How does an antibody grip a surface made mostly of loops, where aromatic and aliphatic side chains lie among charged groups and exposed backbone? That is the problem at this site on a PASTA domain-containing protein from Streptomyces. Nothing here has been assayed: every structure and every effect on binding is a computed prediction.

The target sequence: MMKRILTTSFLVLSCLVPAAPAQADGPERMPQVAGQGLVAAYRALNFDTSVQLRDGRGAGRHVLWPASWKVCSQSPEAAAPLQGRHATLTVVKTHEACPA

The starting antibody Fv: VH: EVQLVESGGGLVKPGGSLRLSCAASGFTFSNYVMHWVRQTPEKRLEWVATIGTGGSYKYFPDSVKGRFTISRDNAKNSLYLQMNSLRAEDTAVYYCAREASPSWWKPPVGMDVWGQGTTVTVSS VL: DIVMTQTPLSLSVTPGQPASISCKSSQRLVSDKDIAFLNWYLQKPGQSPQLLIYYLSKRASGVPDRFSGSGSGTDFTLKISRVEAEDVGVYYCMQELQEPTTFGGGTKVEIK

Co-folded model of the target and the binder:
């Protein structure tokens, strides 16, 4: 596991209670989220804000209300390590066909 | 310093029109989804409009859909709300707000920067 | 539309004592206890709203750890472990899971 200890060593002394590893990071391995609704995918990824989204229609639509979206594909594939990477999800509205 | 400043509020009669402006500074305006949110005299907050980074995608609740139009001019770092067919229930302080997550490819987080507000009063 | 109902309407707290604010949604925001897009805002007297909590329980930058959010299903809570004078104002919950975005009616917190 690569540690990014940005400012911990420079800081005010008493801030040193480390959080459990699972709190700061998403899962160690990519979950299976393709085929699920976007909210379920966010949950499986521990709501990591580093997740990237691609509009599966190529229209650059912003995902504003996630309950209306579903995951068509994911990168990396399920079970692949996520160490130092972020997940990318290709998404469409729930009533749209996923791209080929 | 990240800043949003609204203007254009005033007193208007029912059925009238008003155009609000929001001037942005201290950040790359064109990378951010922008919102209008209003606060009624009873201090309730109500979402009014959202516009995507490029200005093409626009969203409204049913209460204002068809009467309000949102636009942006990224070259001028400016956001606008055109309000038509105004009603007494549109009386509020109108805030512009920035979506915290930059770029259209990031998950929404919330509204992290708000202006000071501009007051719209719709009264006979 | 998802209606967000806050209680109490107002709350008077002795400095240093805890405070708890409830927000209930008219629909389940998620089918389990990990609610994604439930936010809390504070509007201090004479100021615009400011983001406190996003994704149910994550603190916005600069927000002290005495603020915590929790909840599941339709029931959500903001807790302030020890109220300070600077915490006075009106607190709003907000959901942006489902269009349209909706806010709770607000809870005014005062020091007695």
């Amino acid at each position: 596991m690569m540690k990014r200890i940005l400012t911990t060593s420079f800081l005010v002394l008493s801030c040193l209670v480390p959080a459990a590893p699972a709190q700061a990071d998403g899962p160690e391995r990519m979950p299976q989220v393709a085929g699920q609704g976007l909210v379920a995918a966010y949950r499986a990824l521990n709501f990591d804000t580093s997740v990237q989204l691609r509009d599966g229609r190529g229209a650059g639509r912003h995902v504003l209300w996630p309950a209306s979206w579903k995951v068509c594909s994911q990168s990396p594939e399920a079970a692949a390590p996520l160490q130092g990477r972020h997940a990318t999800l290709t998404v469409v509205k729930t009533h749209e066909a996923c791209p080929a | 310093e990240v800043q949003l400043v609204e203007s254009g509020g005033g007193l208007v009669k029912p059925g009238g029109s008003l155009r609000l402006s929001c001037a942005a500074s201290g950040f790359t305006f064109s990378n951010y989804v922008m919102h209008w949110v209003r606060q009624t005299p009873e201090k309730r907050l109500e979402w009014v409009a959202t516009i995507g980074t490029g200005g093409s995608y626009k969203y409204f609740p049913d209460s204002v859909k068809g009467r309000f139009t949102i636009s942006r001019d990224n070259a001028k770092n400016s956001l606008y709300l055109q309000m038509n067919s105004l009603r007494a229930e549109d009386t509020a302080v109108y805030y512009c707000a920035r979506e915290a997550s930059p770029s259209w490819w990031k998950p929404p987080v919330g509204m992290d920067v708000w202006g000071q507000g501009t007051t719209v009063t719709v009264s006979s | 539309d998802i209606v967000m109902t806050q209680t109490p309407l107002s709350l008077s707290v002795t400095p240093g004592q805890p405070a708890s604010i409830s927000c209930k949604s008219s629909q389940r925001l998620v089918s389990d206890k990990d609610i994604a897009f439930l936010n809390w805002y504070l509007q201090k007297p004479g100021q615009s709203p400011q983001l406190l909590i996003y994704y149910l329980s994550k603190r916005a930058s600069g927000v002290p750890d005495r603020f915590s959010g929790s909840g599941s299903g339709t029931d959500f809570t903001l807790k302030i472990s020890r109220v300070e004078a600077e915490d006075v104002g009106v607190y709003y919950c907000m959901q942006e899971l489902q269009e349209p975005t909706t806010f709770g009616g607000g809870t005014k917190v005062e020091i007695k």

Binder residues are marked HC (heavy chain) or LC (light chain), and unmarked residues belong to the target. Numbering runs sequentially along each chain.

## LC position 35

True or false: LC I35F weakens binding? False, the variant is predicted to bind more strongly.

In CDR-L1, LC Ile35 only grazes Phe47, whereas phenylalanine rests against both Phe47 and Thr49. Its broad ring probably covers this patch better. Elsewhere, HC Pro108 gains Pro66, while LC Tyr55 loses Phe47 and LC Leu97 loses Val39. This variant becomes the parent sequence.

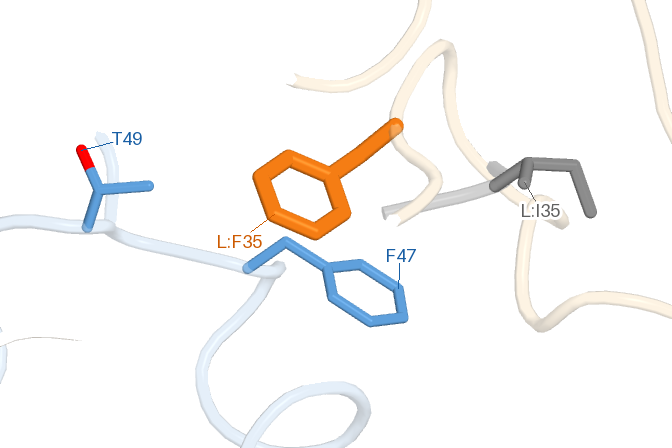
LC I35F beside Phe47 and Thr49, with the old side chain gray, the new one orange and target residues blue. Throughout, dashed lines are the polar contacts of just the one model drawn; a bond that most other predictions lack is treated as absent in the text.

## HC positions 103 and 104

Can you say whether HC S103Q/W104P raises predicted binding? It does.

In CDR-H3, HC position 103 skims His62 before and after. Proline at HC 104 keeps the tryptophan's contact with His62 but gives up Gly60, and LC Ser31 gains Arg43. Proline may stiffen the loop, though neither substitution can be credited alone. Both are carried forward.

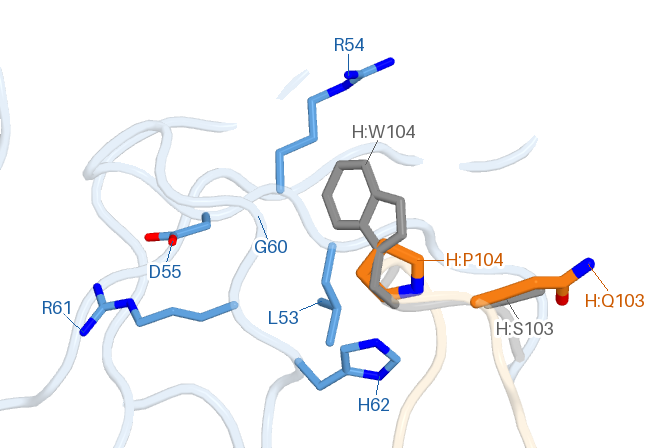
HC S103Q/W104P near Gly60, Arg61 and His62.

## HC position 59

Does HC Y59D leave binding intact? No, predicted binding is severely impaired.

HC Tyr59, in CDR-H2, lies against Leu64 and Trp65. Aspartate keeps only Trp65, and the binder shifts its pose. Placing a negative charge against these hydrophobic side chains probably costs it favorable contact with water. The tyrosine stays.

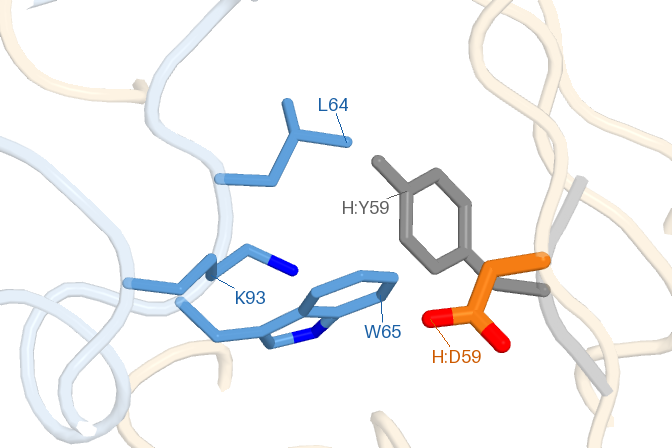
HC Y59D with Leu64, Trp65 and Lys93.

## LC position 97

If we make LC L97F, do we lose affinity? Yes, computed affinity falls.

LC Leu97, in CDR-L3, touches Ala67 and shares a backbone hydrogen bond with it. Phenylalanine preserves both interactions and adds Val39, so the contacts do not explain the loss. Leucine is retained.

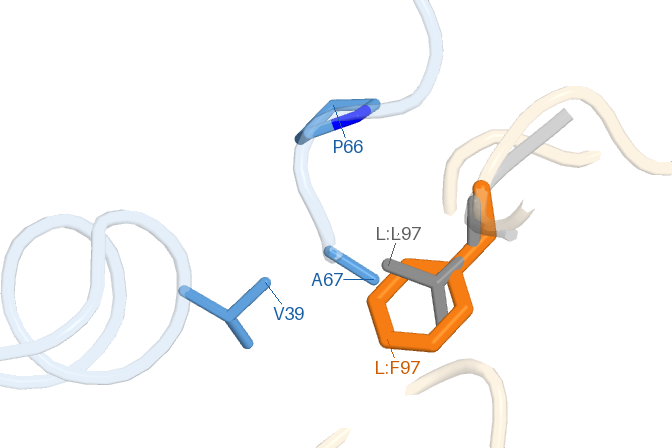
LC L97F with Val39, Pro66 and Ala67.

## LC positions 31 and 35

Compare LC S31T/F35N with the parent sequence: which binds more tightly? The parent does, by a wide predicted margin.

LC Ser31 contacts Arg43 and Phe47, but threonine merely brushes Arg43. Asparagine at LC 35 keeps Phe47 and loses Thr49, and the pose moves. Trading a ring for a small polar amide plausibly loosens CDR-L1's hold, although either substitution could be responsible. Neither is kept.

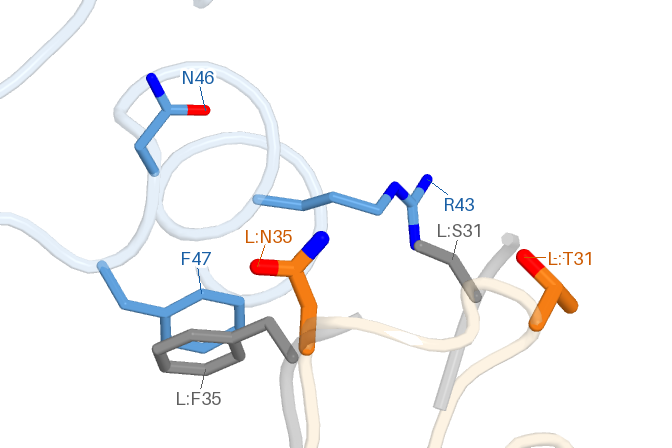
LC S31T/F35N near Arg43, Asn46 and Phe47.

## HC position 105 and LC position 37

Where does HC W105P/LC F37Y land relative to the parent sequence? Far below it in predicted binding.

In the parent, HC Trp105 lies against Gln52 and forms a backbone hydrogen bond with Leu53, while LC Phe37 meets Pro66. The variant cannot be placed reliably, so its contacts are unknown. Proline lacks a backbone NH and restricts loop shape, which could disrupt the Leu53 pairing, but this variant does not isolate it. Both substitutions are dropped.

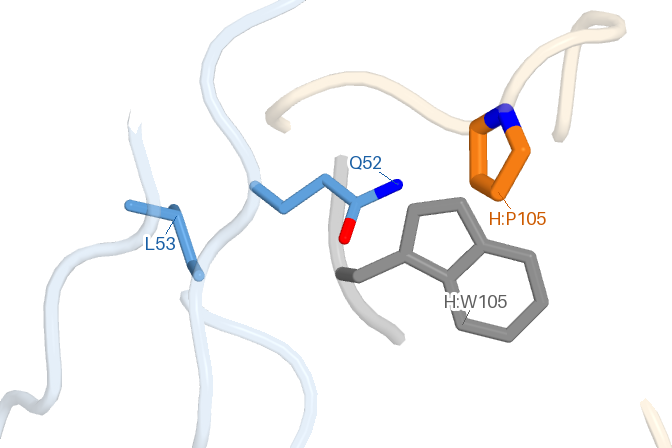
HC W105P laid onto the parent's pose, beside Gln52 and Leu53.

## LC positions 35 and 101

True or false: LC F35L/T101L makes a weaker binder? True, it is modelled as much weaker.

Leucine at LC 35 reaches Phe47 but no longer Thr49. In CDR-L3, LC Thr101's hydrogen bond to Trp65 gives way to simple packing. The pose shifts, and LC Ser31 and LC Lys33 both leave Phe47. Either the lost ring or the lost hydrogen bond could matter. The parent sequence stands.

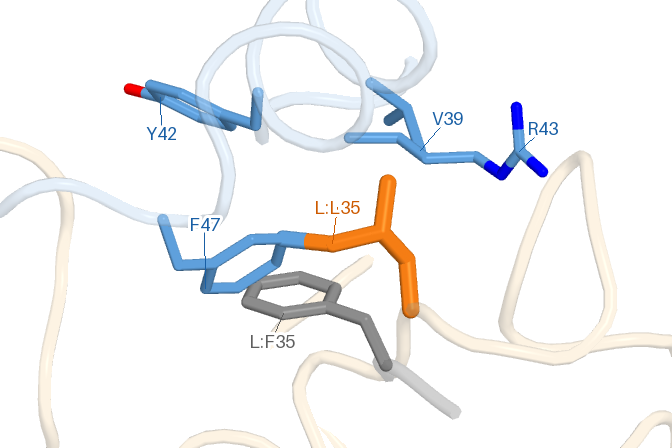
LC F35L with Val39, Tyr42, Arg43 and Phe47.

## HC position 104 and LC position 99

Would you say HC P104N/LC E99F raises binding? It doesn't; predicted binding is flat.

Asparagine keeps the proline's His62 contact and adds a hydrogen bond to the Gly60 backbone. Phenylalanine meets Trp65, as the glutamate does. LC Val30 gains contacts while LC Ser31 loses them, so gains and losses may cancel. Neither substitution is adopted.

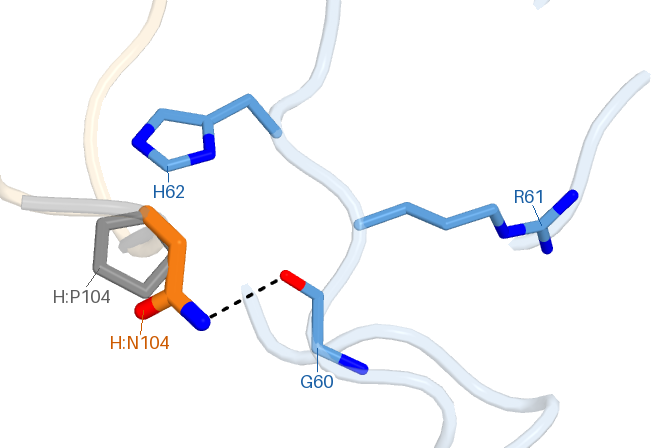
HC P104N alongside Gly60, Arg61 and His62.

## HC position 53

Does HC T53Q leave binding intact? Yes, computed binding is essentially untouched.

This CDR-H2 threonine only brushes His62, and glutamine brushes both Gly60 and His62. Although the pose shifts, neither side chain engages firmly, which may explain the indifference. Threonine remains.

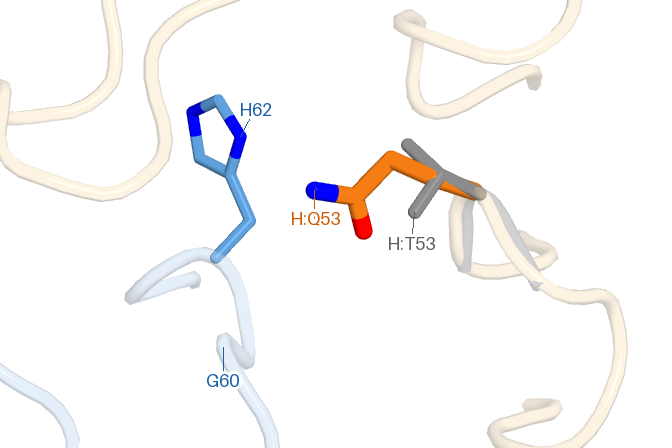
HC T53Q near Gly60 and His62.

## HC position 105

If we make HC W105A, do we lose affinity? No, predicted affinity is kept.

Removing the ring loses Gln52, but the backbone hydrogen bond with Leu53 survives. In the shifted pose, HC Lys106 also bonds to the Thr49 backbone. This suggests that the main chain matters more here than the side chain. The parent sequence is unchanged.

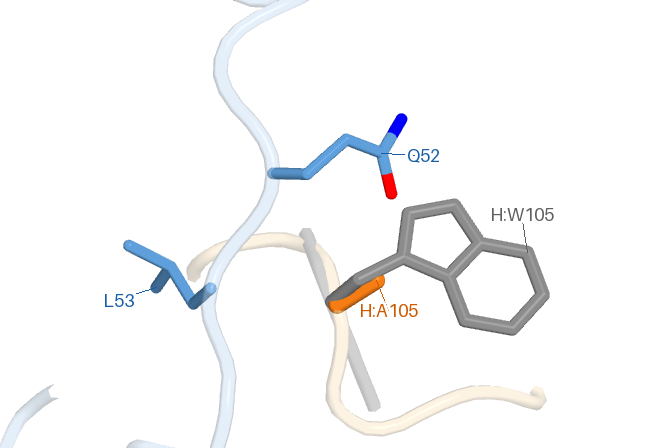
HC W105A beside Gln52 and Leu53.

## HC position 105 and LC position 35

Which binds more tightly, HC W105V/LC F35V or the parent sequence? The parent is predicted to, and it is retained.

Valine at HC 105 loses Gln52 but holds the Leu53 bond, while valine at LC 35 keeps Phe47 and loses Thr49. The pose also moves. Since alanine is tolerated at HC 105, suspicion falls on the missing LC ring, though the two effects are not separated.

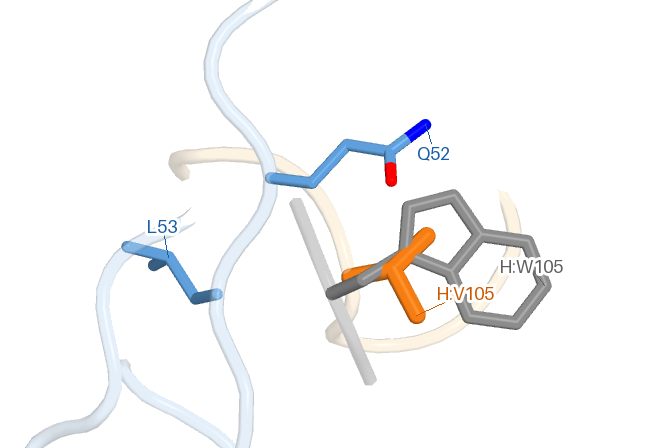
HC W105V beside Gln52 and Leu53.

## HC positions 57 and 107

Where does HC Y57E/P107L land relative to the parent sequence? Above it in modelled binding.

In CDR-H2, glutamate lies against Arg61 as the tyrosine does, offering a complementary charge, although no salt bridge is seen. In CDR-H3, leucine keeps the proline's Tyr42 contact and extends to Pro66. Electrostatics, wider hydrophobic contact or both may help. The pair joins the parent sequence.

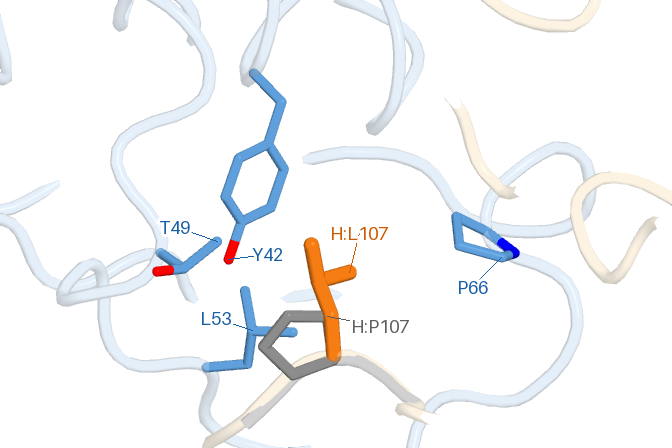
HC P107L among Tyr42, Thr49, Leu53 and Pro66.

## HC position 107 and LC position 37

True or false: HC L107H/LC F37Y weakens the binder? False; its predicted binding barely shifts.

Histidine keeps Tyr42 and exchanges Pro66 for Leu53, while tyrosine at LC 37 holds Pro66 and adds Tyr42. The patch seems to stay covered. Tolerance of LC F37Y here also points toward HC W105P as the trouble in their earlier pairing. Neither new substitution is carried forward.

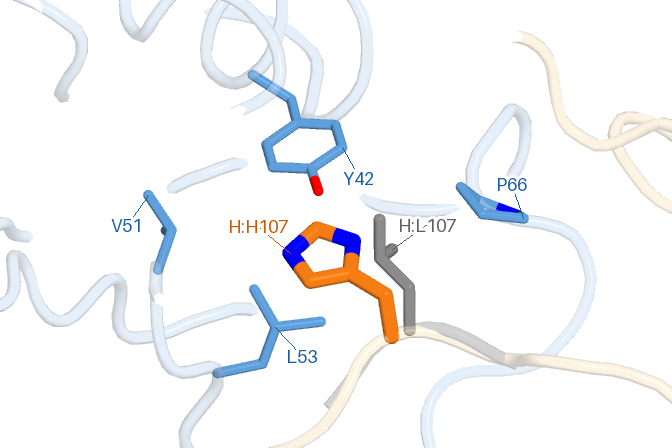
HC L107H among Tyr42, Val51, Leu53 and Pro66.

## HC position 101 and LC position 99

Can you tell whether HC S101E/LC E99D raises binding? It doesn't; computed binding stays level.

HC position 101, in CDR-H3, hardly reaches His62 as either serine or glutamate. The shorter acid at LC 99 still meets Trp65, so little changes at either position. The parent sequence stands.

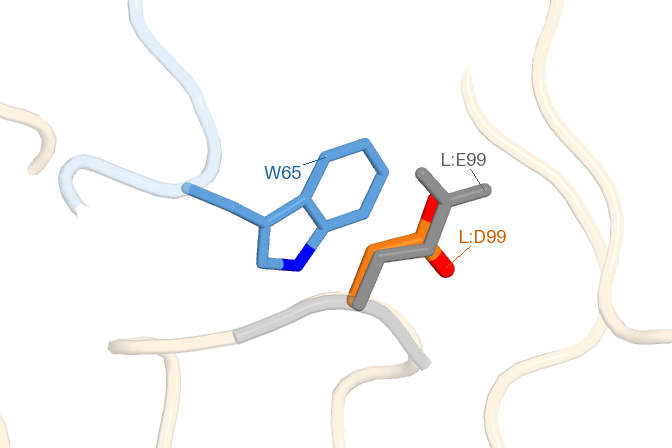
LC E99D next to Trp65.

## HC position 59 and LC position 37

Does HC Y59I/LC F37W leave binding intact? Yes, it is predicted to be about the same.

In the current parent, HC Tyr59 contacts Leu64 and Trp65 and hydrogen-bonds to Lys93. Isoleucine keeps only Trp65, while tryptophan at LC 37 spreads from Pro66 onto Tyr42 and Phe47. Isoleucine may suit this hydrophobic spot better than aspartate, or the tryptophan may compensate. Neither is kept.

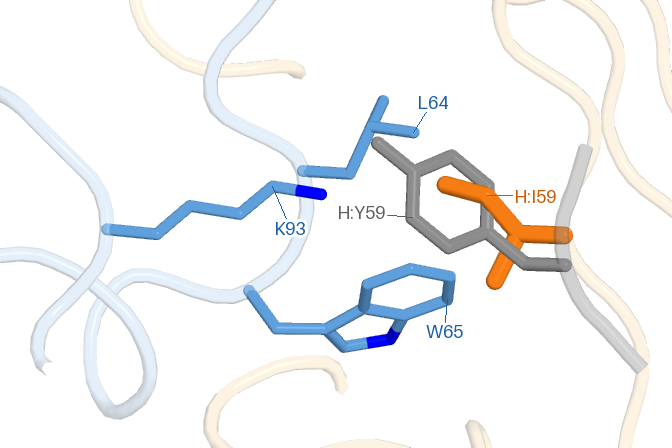
HC Y59I with Leu64, Trp65 and Lys93.

## HC position 105 again

If we make HC W105Y, do we lose affinity? No, modelled affinity holds.

The pose shifts and tyrosine gives up the tryptophan's packing against Gln52 and Leu53. The backbone bond to Leu53 persists, again suggesting that it is the interaction that counts. Tryptophan stays.

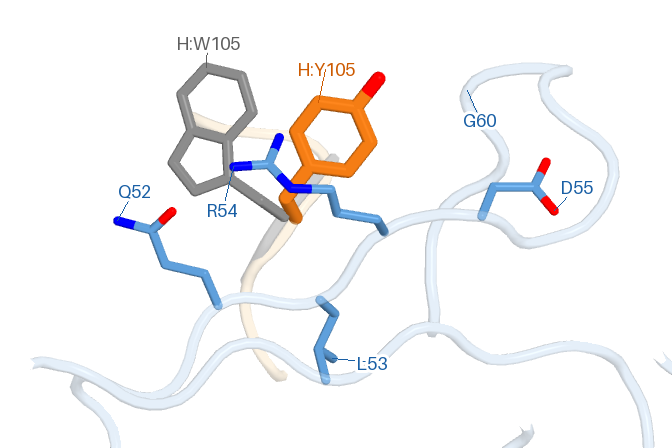
HC W105Y near Gln52, Leu53 and Arg54.

## What the target asks of a binder

The best design is the HC Y57E/P107L variant, which also inherits HC S103Q/W104P and LC I35F. It is predicted to bind far better than the start, and its interface is modelled with confidence.

Its sequence: VH: EVQLVESGGGLVKPGGSLRLSCAASGFTFSNYVMHWVRQTPEKRLEWVATIGTGGSEKYFPDSVKGRFTISRDNAKNSLYLQMNSLRAEDTAVYYCAREASPQPWKLPVGMDVWGQGTTVTVSS VL: DIVMTQTPLSLSVTPGQPASISCKSSQRLVSDKDFAFLNWYLQKPGQSPQLLIYYLSKRASGVPDRFSGSGSGTDFTLKISRVEAEDVGVYYCMQELQEPTTFGGGTKVEIK

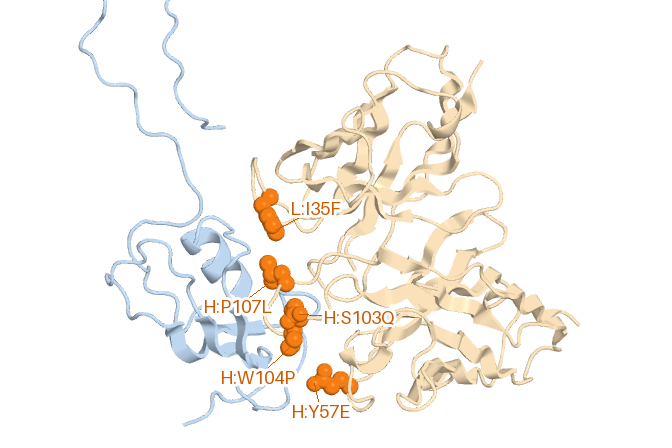
The final complex, with the target pale blue, the binder pale orange and side chains that differ from the start as orange spheres.

The predictions favor phenylalanine at LC 35, spanning Phe47 and Thr49. Around Leu64 and Trp65, they favor a sizeable uncharged residue such as tyrosine at HC 59, and possibly the hydrogen-bonding threonine at LC 101. Leucine suits LC 97, whose backbone pairs with Ala67. HC 105 accepts small or aromatic side chains with its backbone bond to Leu53 preserved.

Glutamate at HC 57 beside Arg61 and leucine at HC 107 over Tyr42 and Pro66 are favored as a pair, as are HC Gln103 and HC Pro104 near His62.

The predictions argue against aspartate at HC 59 and phenylalanine at LC 97. Less certainly, because these appear only in combinations, they also disfavor proline at HC 105 and smaller, nonaromatic residues at LC 35.